Sequence changes in an antibody Fv modelled against a bacterial DUF952 domain-containing protein

The starting design is a 225-residue antibody Fv that sits against its target, a bacterial DUF952 domain-containing protein, using both chains. The structures and binding effects described here are all computed, and none has been measured.

Target: MIYHLIEKNIWKKVENEYRPESLDNEGFIHFSTEDQVDGTYQRFYINKDMYLLVIDESKLKAELKYEEADGMSFPHLYGPLNLDAVKEVQDYKYNG

Starting design: VH: QVQLQQWGAGLLKPSETLSLTCGVYGESTRIYNASWVRQPPGKRLEWIGEILPDGTTKYHPSLKSRVTISLDMSKNQFSLNLTSVTAADTAVYFCARGKGPYSVFFDPWGQGTLVTVSS VL: DIQMTQSPSFVSASVGDRVTITCRASQGSSNSSAWYQQKPGKAPKLVIYAVDKLQSGVPSRFSGSGSGTEFTLTISSLQPEDFATYYCQHFYYYTSFGQGTKLEIK

This is the structural model for those sequences.
């Protein structure tokens, strides 16, 4: 399983597929392994209301690559997220 | 290799606006995490803030009300504005780029600009 | 706000000596720390990132270690070019730097 943090108000507007600005700006969507989720929240999303998307990698249509950043390997999806790959949508609560 | 060059006025009067620009040059001119850091004479480095490739900014809380960091992607430049300066803002100001687009670690750095605010 | 304590503030050492510098952050998480070297009149240079990763072009005599809120920089055999001021960096919500350690030749 891989994970994606998204602001609740943005997710509510997603319909057929998910195409965040990072696809246009960087060419891929940022994902996290389970261990990387809290760090991503701390970096980008402090004080925001977030969902955590739980993603089944086997159902992804676009190419998934693991690429290094800051000494860690992060999952990057090179294309839009097909919504049938989303196994679960959780409320995210940071416990740190 | 990648180099950062910075420029702007180094002598200011109280209440003026500090304005510095940093350009990215070399094999990769992409602006990743673009940051400003300052160092008051004889003191530690102080992080001012950052701007990310998507335009998102984050500023140190102590400076947030006075700081603006901006991107000019067409020129591969980013800038710092700090309003209402006082003598406490006297420092060497550095621009820095993240190791990658969202990195919290800085490499490379600009050459530094001494900014002196007269008393 | 993150309180950063770097020790020692000053080291007097000889070429060939082993030196260890320690940094403690009041809050933090793993893999959020780095070390920078700064010589007078120059910009800082990244030495160690993500606790223990050696920056490209930095000699292997430099190493980093630590966990959570306490982390160290070690220089295994000092060379003349290593005499400088060293700053730790820690990220938690925003970036903070230690007060520095000035490493001088004895």
């Amino acid at each position: 399983m891989i994970y994606h943090l998204i602001e609740k108000n943005i997710w509510k507007k997603v319909e057929n597929e998910y195409r965040p600005e990072s696809l246009d700006n960087e060419g891929f969507i940022h994902f996290s392994t389970e261990d990387q989720v809290d760090g991503t929240y701390q970096r980008f999303y402090i004080n925001k209301d977030m969902y955590l998307l739980v993603i089944d990698e086997s159902k992804l249509k676009a190419e998934l690559k693991y690429e290094e950043a800051d000494g860690m390997s992060f999952p990057h999806l090179y294309g839009p997220l097909n919504l049938d790959a989303v196994k679960e949508v959780q409320d995210y609560k940071y416990n740190g | 290799q990648v180099q950062l060059q910075q420029w702007g006025a180094g002598l200011l009067k109280p209440s003026e606006t500090l304005s510095l620009t940093c350009g990215v040059y070399g094999e990769s001119t992409r602006i990743y995490n673009a940051s400003w850091v300052r160092q008051p004479p004889g003191k530690r480095l102080e992080w001012i803030g950052e701007i990310l490739p998507d335009g998102t900014t984050k500023y140190h809380p102590s400076l947030k009300s006075r700081v603006t960091i901006s991107l000019d992607m067409s020129k591969n430049q980013f800038s710092l504005n700090l309003t209402s300066v006082t003598a406490a803002d006297t420092a060497v100001y550095f621009c820095a780029r993240g190791k990658g687009p969202y990195s919290v670690f800085f490499d490379p750095w600009g050459q530094g600009t001494l900014v002196t605010v007269s008393s | 706000d993150i309180q950063m304590t770097q020790s020692p503030s000053f080291v007097s050492a000889s070429v060939g000596d082993r030196v260890t510098i320690t940094c403690r952050a009041s809050q933090g998480s793993s893999n959020s720390s780095a070390w920078y070297q700064q010589k007078p009149g120059k910009a800082p240079k990244l030495v160690i990132y993500a606790v223990d990763k050696l920056q490209s072009g930095v000699p292997s005599r430099f190493s980093g270690s630590g966990s959570g809120t306490e982390f160290t920089l070690t220089i295994s055999s000092l060379q003349p070019e290593d005499f400088a001021t060293y700053y730790c960096q820690h990220f938690y919500y925003y970036t903070s730097f230690g007060q520095g350690t000035k490493l001088e030749i004895k």

Binder residues are labelled heavy or light and numbered sequentially along each chain. The interface centres on target R43, a helix residue that forms a salt bridge with heavy E50 and lies against heavy V104 and light F91. Heavy L52 and Y102 cover target F44, while light Y92 and Y93 meet target Q42 and I46, respectively. Heavy S103, V104 and F105 and light Y49 gather around target D70, in a loop.

Round 1. Heavy P101→L replaces a CDR-H3 proline that grazes target E26. Predicted affinity is lower than for the starting design, which remains the current lead. The variant cannot be placed reliably, but proline may hold the loop in a shape that presents its neighbours to the target.

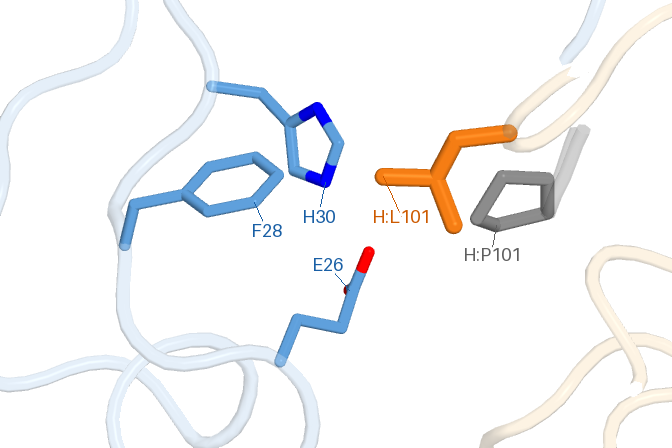
Heavy P101→L beside target E26, F28 and H30, with the old side chain gray, the new one orange and target residues blue. The close-ups each come from a single predicted structure, whose polar contacts are dashed; only those that persist from model to model count as bonds in the text.

Round 2. Heavy D54→T alters a CDR-H2 aspartate in marginal contact with target N25. In simulations, the variant is predicted to bind about as favorably as the current lead, and it is not kept. Threonine only brushes target E21, N25 and E26, suggesting that this position lies at the rim.

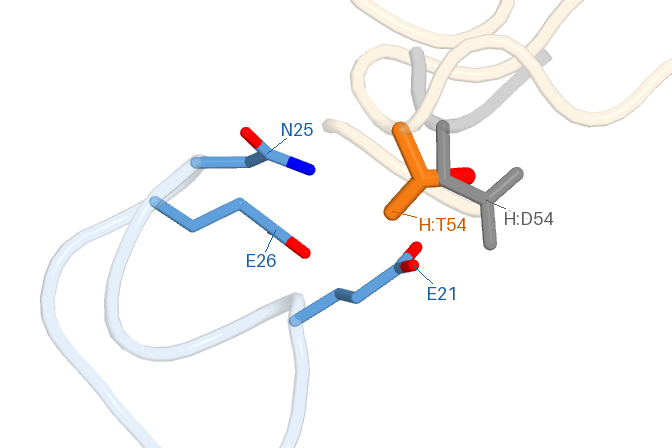
Heavy D54→T with target E21, N25 and E26.

Round 3. Heavy N33→Q + heavy S103→F + light Y93→I changes residues that, respectively, skim target R43, hydrogen-bond to D70 and rest on I46. This binder is predicted to bind more weakly than the current lead. No dependable pose emerges; losing the serine hydroxyl could matter, but the three effects cannot be separated.

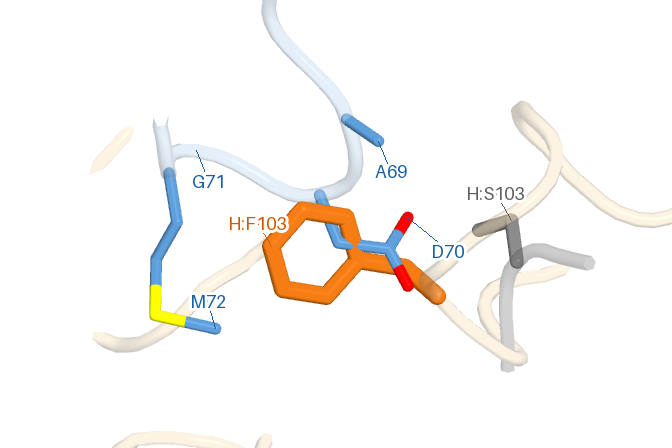
Heavy S103→F laid onto the earlier design's pose, near target D70 and M72.

Round 4. Heavy Y102→M replaces a CDR-H3 tyrosine that lies against target E26, H30 and F44, hydrogen-bonding to E26 and, through its backbone, to R43. Computed affinity is similar to that of the current lead, which stays. Methionine retains only the H30 and F44 contacts, so nonpolar packing may count for more here than the hydrogen bonds.

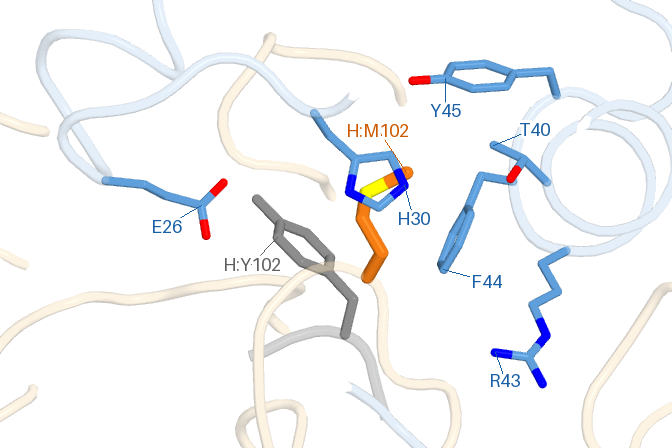
Heavy Y102→M with target E26, H30, R43 and F44.

Round 5. Heavy D54→G removes the side chain that lightly touches target N25. Modelled binding is about as favorable as the current lead's, and aspartate is retained. Glycine makes no lasting contact, again implying that this side chain contributes little.

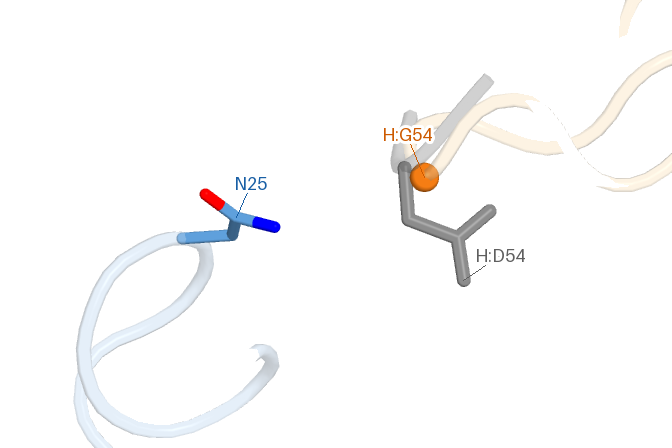
Heavy D54→G beside target N25.

Round 6. Heavy P101→L + light N31→G + light Y49→D replaces the proline near target E26, an asparagine without a steady partner, and a framework tyrosine resting on target D70. This binder is expected to bind more weakly than the current lead. Its placement is uncertain. The proline change is already unfavorable alone, and an aspartate near target D70 might add repulsion.

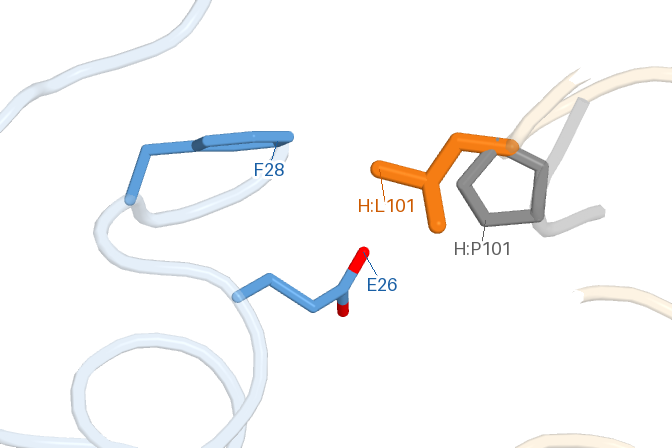
Heavy P101→L laid onto the earlier design's pose, with target E26 and F28.

Round 7. Light A50→V enlarges a CDR-L2 residue that just reaches target D70 and G71. Predicted affinity is lower than the current lead's. There is no trustworthy pose to explain this, though a branched side chain may crowd the target loop.

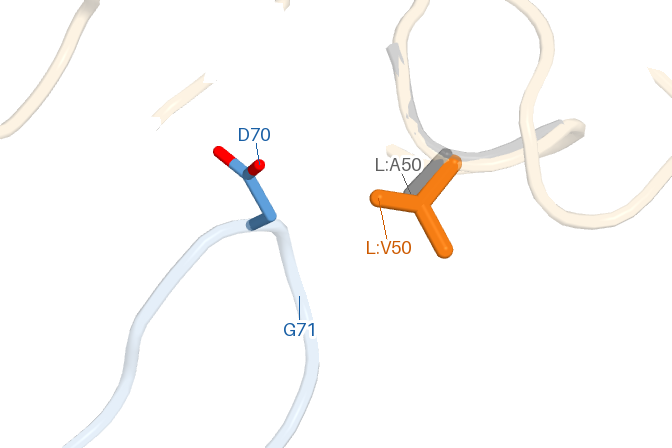
Light A50→V laid onto the earlier design's pose, beside target D70 and G71.

Round 8. Light N31→W replaces the CDR-L1 asparagine that has no steady target contact. In simulations, the variant is predicted to bind more favorably than the current lead, which it replaces. Tryptophan lies against target G39, R43 and M72 and hydrogen-bonds to the G39 backbone, while light S29 gains a hydrogen bond to target Q42. The large indole probably fills unused space between the target's helix and loop.

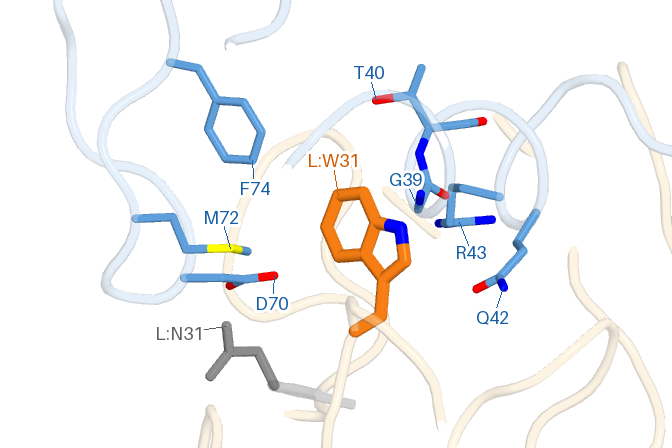
Light N31→W with target G39, R43 and M72, the earlier binder laid onto the variant's pose.

Round 9. Heavy L52→W + heavy Y102→T + light F91→W alters a leucine now grazing target R43 and F44, the tyrosine covering E26, H30 and F44, and a phenylalanine against R43. This binder is predicted to bind far more weakly than the current lead. It has no reliable pose. Threonine may be too short to preserve the packing that methionine keeps, but no single change is isolated.

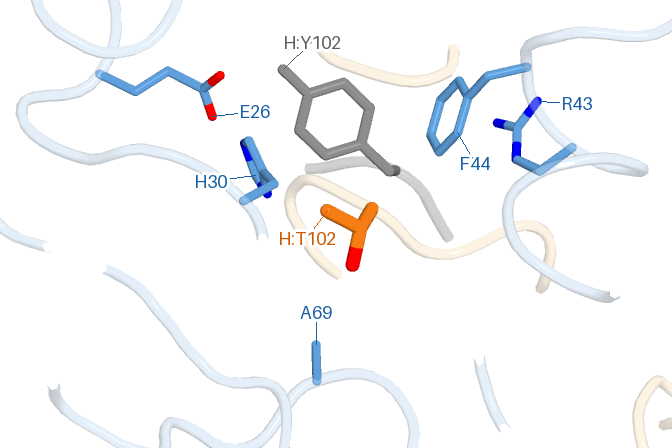
Heavy Y102→T laid onto the earlier design's pose, with target E26, H30, R43 and F44.

Round 10. Heavy I31→R + heavy F105→Y + light S30→Y replaces an isoleucine without steady contacts, a phenylalanine against target D70, and a serine brushing target G39 and Q42. Computed affinity is higher than the current lead's, and all three changes carry forward. Heavy R31 finds no steady partner, heavy Y105 stays on target D70, and light Y30 spreads across target D38, G39 and Q42. Light Y93 gains packing and a backbone hydrogen bond with target Q42, while light S29 loses its bond there and light Y92 leaves target Y94. Broader coverage of the helix is a plausible cause, although credit belongs to the set.

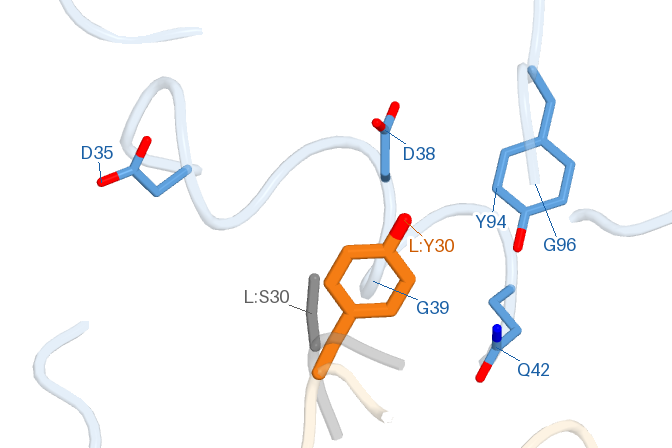
Light S30→Y with target D38, G39 and Q42.

Round 11. Heavy K58→D + light W31→M + light K53→Y replaces a lysine hydrogen-bonded to the target R43 backbone, the tryptophan now touching G39, R43, D70 and M72, and a lysine against G71. In simulations, the variant's computed binding is far less favorable than the current lead's. Its contacts cannot be assigned with confidence; removing two positive charges and a large ring could each contribute.

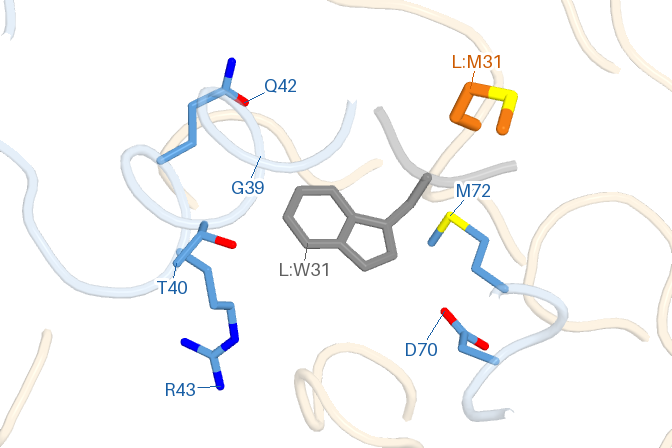
Light W31→M with target G39, R43, D70 and M72.

Round 12. Light W31→M alone removes the indole spanning target G39, R43, D70 and M72. This binder is expected to bind more weakly than the current lead. Methionine holds only target G39. Light S29 and Y30 gain hydrogen bonds to target Q42 as light Y93 releases it, and light Y49 regains target D70. These adjustments apparently cannot replace the broad ring. The smaller loss than in round 11 suggests that the lysine changes there also carry a cost.

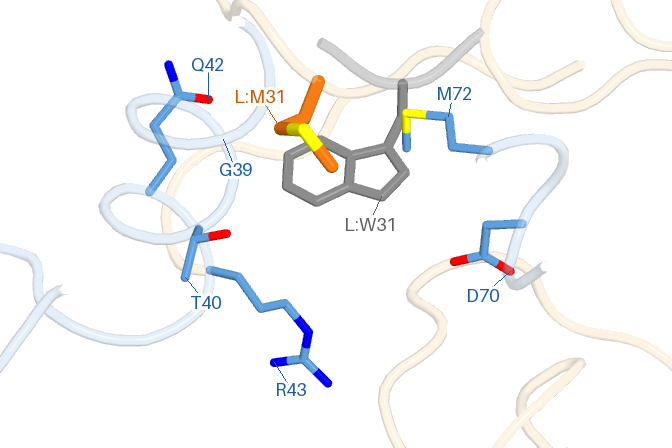
Light W31→M among target G39, Q42, R43, D70 and M72.

Round 13. Heavy K58→W + heavy S103→K + light F91→D alters residues that bond to the target R43 backbone, bond to D70 and lie against R43, respectively. Predicted affinity is far lower than the current lead's, and no pose is convincing. Although the new lysine and aspartate nominally complement target D70 and R43, burying charges while giving up existing contacts may cost more than pairing returns.

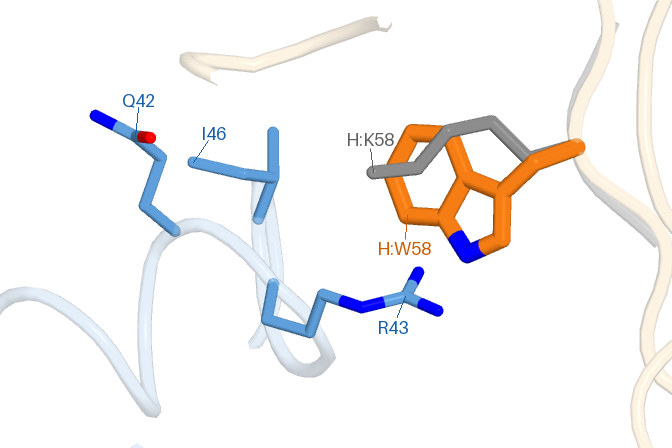
Heavy K58→W laid onto the earlier design's pose, near target Q42, R43 and I46.

Round 14. Heavy L52→I + heavy S103→F + light Y30→L replaces the leucine on target F44, the serine bonded to D70, and the tyrosine across D38, G39 and Q42. Modelled binding is far less favorable than the current lead's, and the pose shifts. Isoleucine loses steady contact, phenylalanine meets target D70 and M72 without the hydrogen bond, and leucine keeps only target G39. Heavy Y102 trades target E26 for a bond to H30, and heavy V104 leaves target R43. New contacts from heavy R31 and P101 to target E26 and H30 seem insufficient to offset these scattered losses.

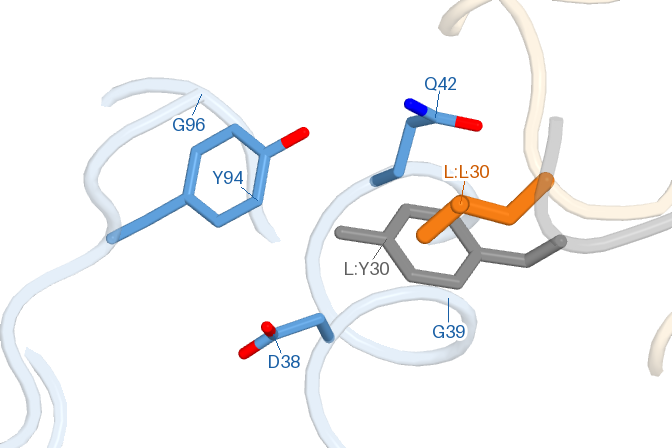
Light Y30→L with target D38, G39 and Q42.

Round 15. Light F91→W enlarges the CDR-L3 ring lying against target R43. This binder is predicted to bind more strongly than the current lead and replaces it. Tryptophan reaches target Q42 as well as R43, and light W31 gains a hydrogen bond to target D70. A wider, electron-rich ring likely suits the arginine and its neighbour. The loss in round 9 therefore probably arises from the heavy changes or the combination, although the surrounding sequence differs.

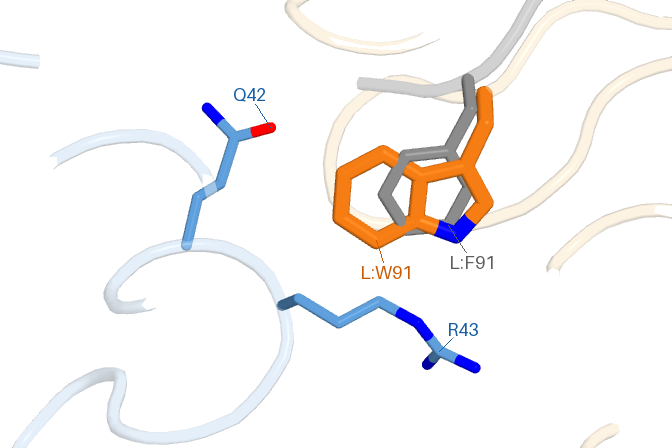
Light F91→W beside target Q42 and R43.

Round 16. Light K53→E reverses the charge of a CDR-L2 lysine that now only skims target E68 and G71. Computed affinity is far lower than the current lead's. No reliable contacts are available, but repulsion from target E68 and nearby D70 is a reasonable inference.

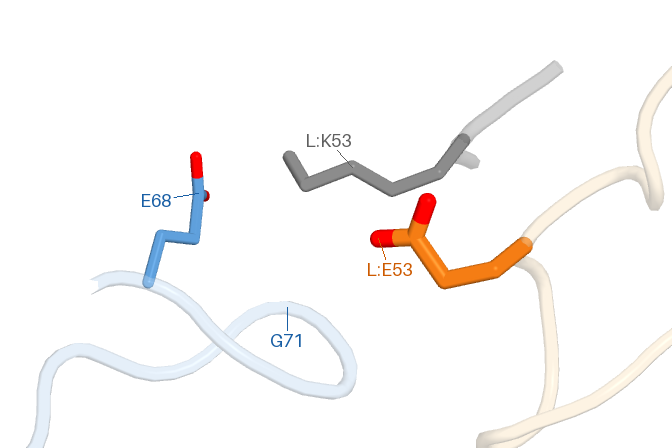
Light K53→E with target E68 and G71.

The best design is that of round 15, carrying heavy I31→R + heavy F105→Y + light S30→Y + light N31→W + light F91→W. Its predicted binding is far better than the starting design's, and its interface is modelled with moderate confidence.

Final design: VH: QVQLQQWGAGLLKPSETLSLTCGVYGESTRRYNASWVRQPPGKRLEWIGEILPDGTTKYHPSLKSRVTISLDMSKNQFSLNLTSVTAADTAVYFCARGKGPYSVYFDPWGQGTLVTVSS VL: DIQMTQSPSFVSASVGDRVTITCRASQGSYWSSAWYQQKPGKAPKLVIYAVDKLQSGVPSRFSGSGSGTEFTLTISSLQPEDFATYYCQHWYYYTSFGQGTKLEIK

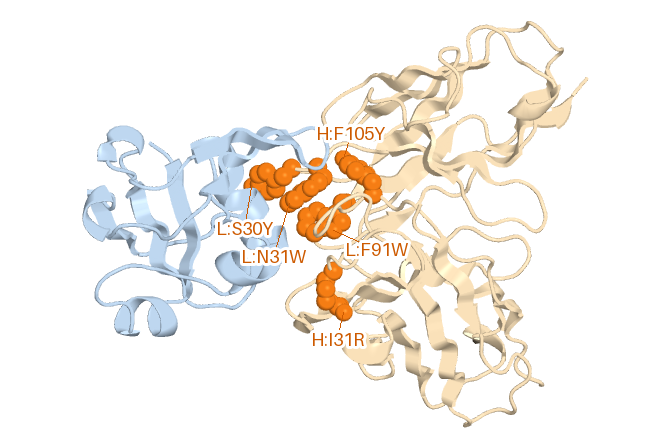
The final complex, with the target pale blue, the binder pale orange and side chains that differ from the start as orange spheres.

The predictions favor a binder that covers the target helix from D38 to R43 with broad aromatic side chains. Tryptophans at light 31 and 91 have the clearest support, each from a single change, while tyrosine at light 30 is supported only in combination. Light Y92 and Y93 add contacts at target Q42, and heavy E50, never varied, pairs with target R43. Around target F44, the models retain leucine at heavy 52 and accept either tyrosine or methionine at heavy 102. Target D70 takes hydrogen bonds from heavy S103, the heavy V104 backbone and light W31, with heavy Y105 alongside. Heavy 54 tolerates both replacements tried.

The predictions disfavor leucine at heavy 101, valine at light 50, methionine at light 31 and especially glutamate at light 53, near the acidic loop. Bulky residues at heavy 103 and replacements of heavy K58 also warrant caution, though they appear only alongside other changes.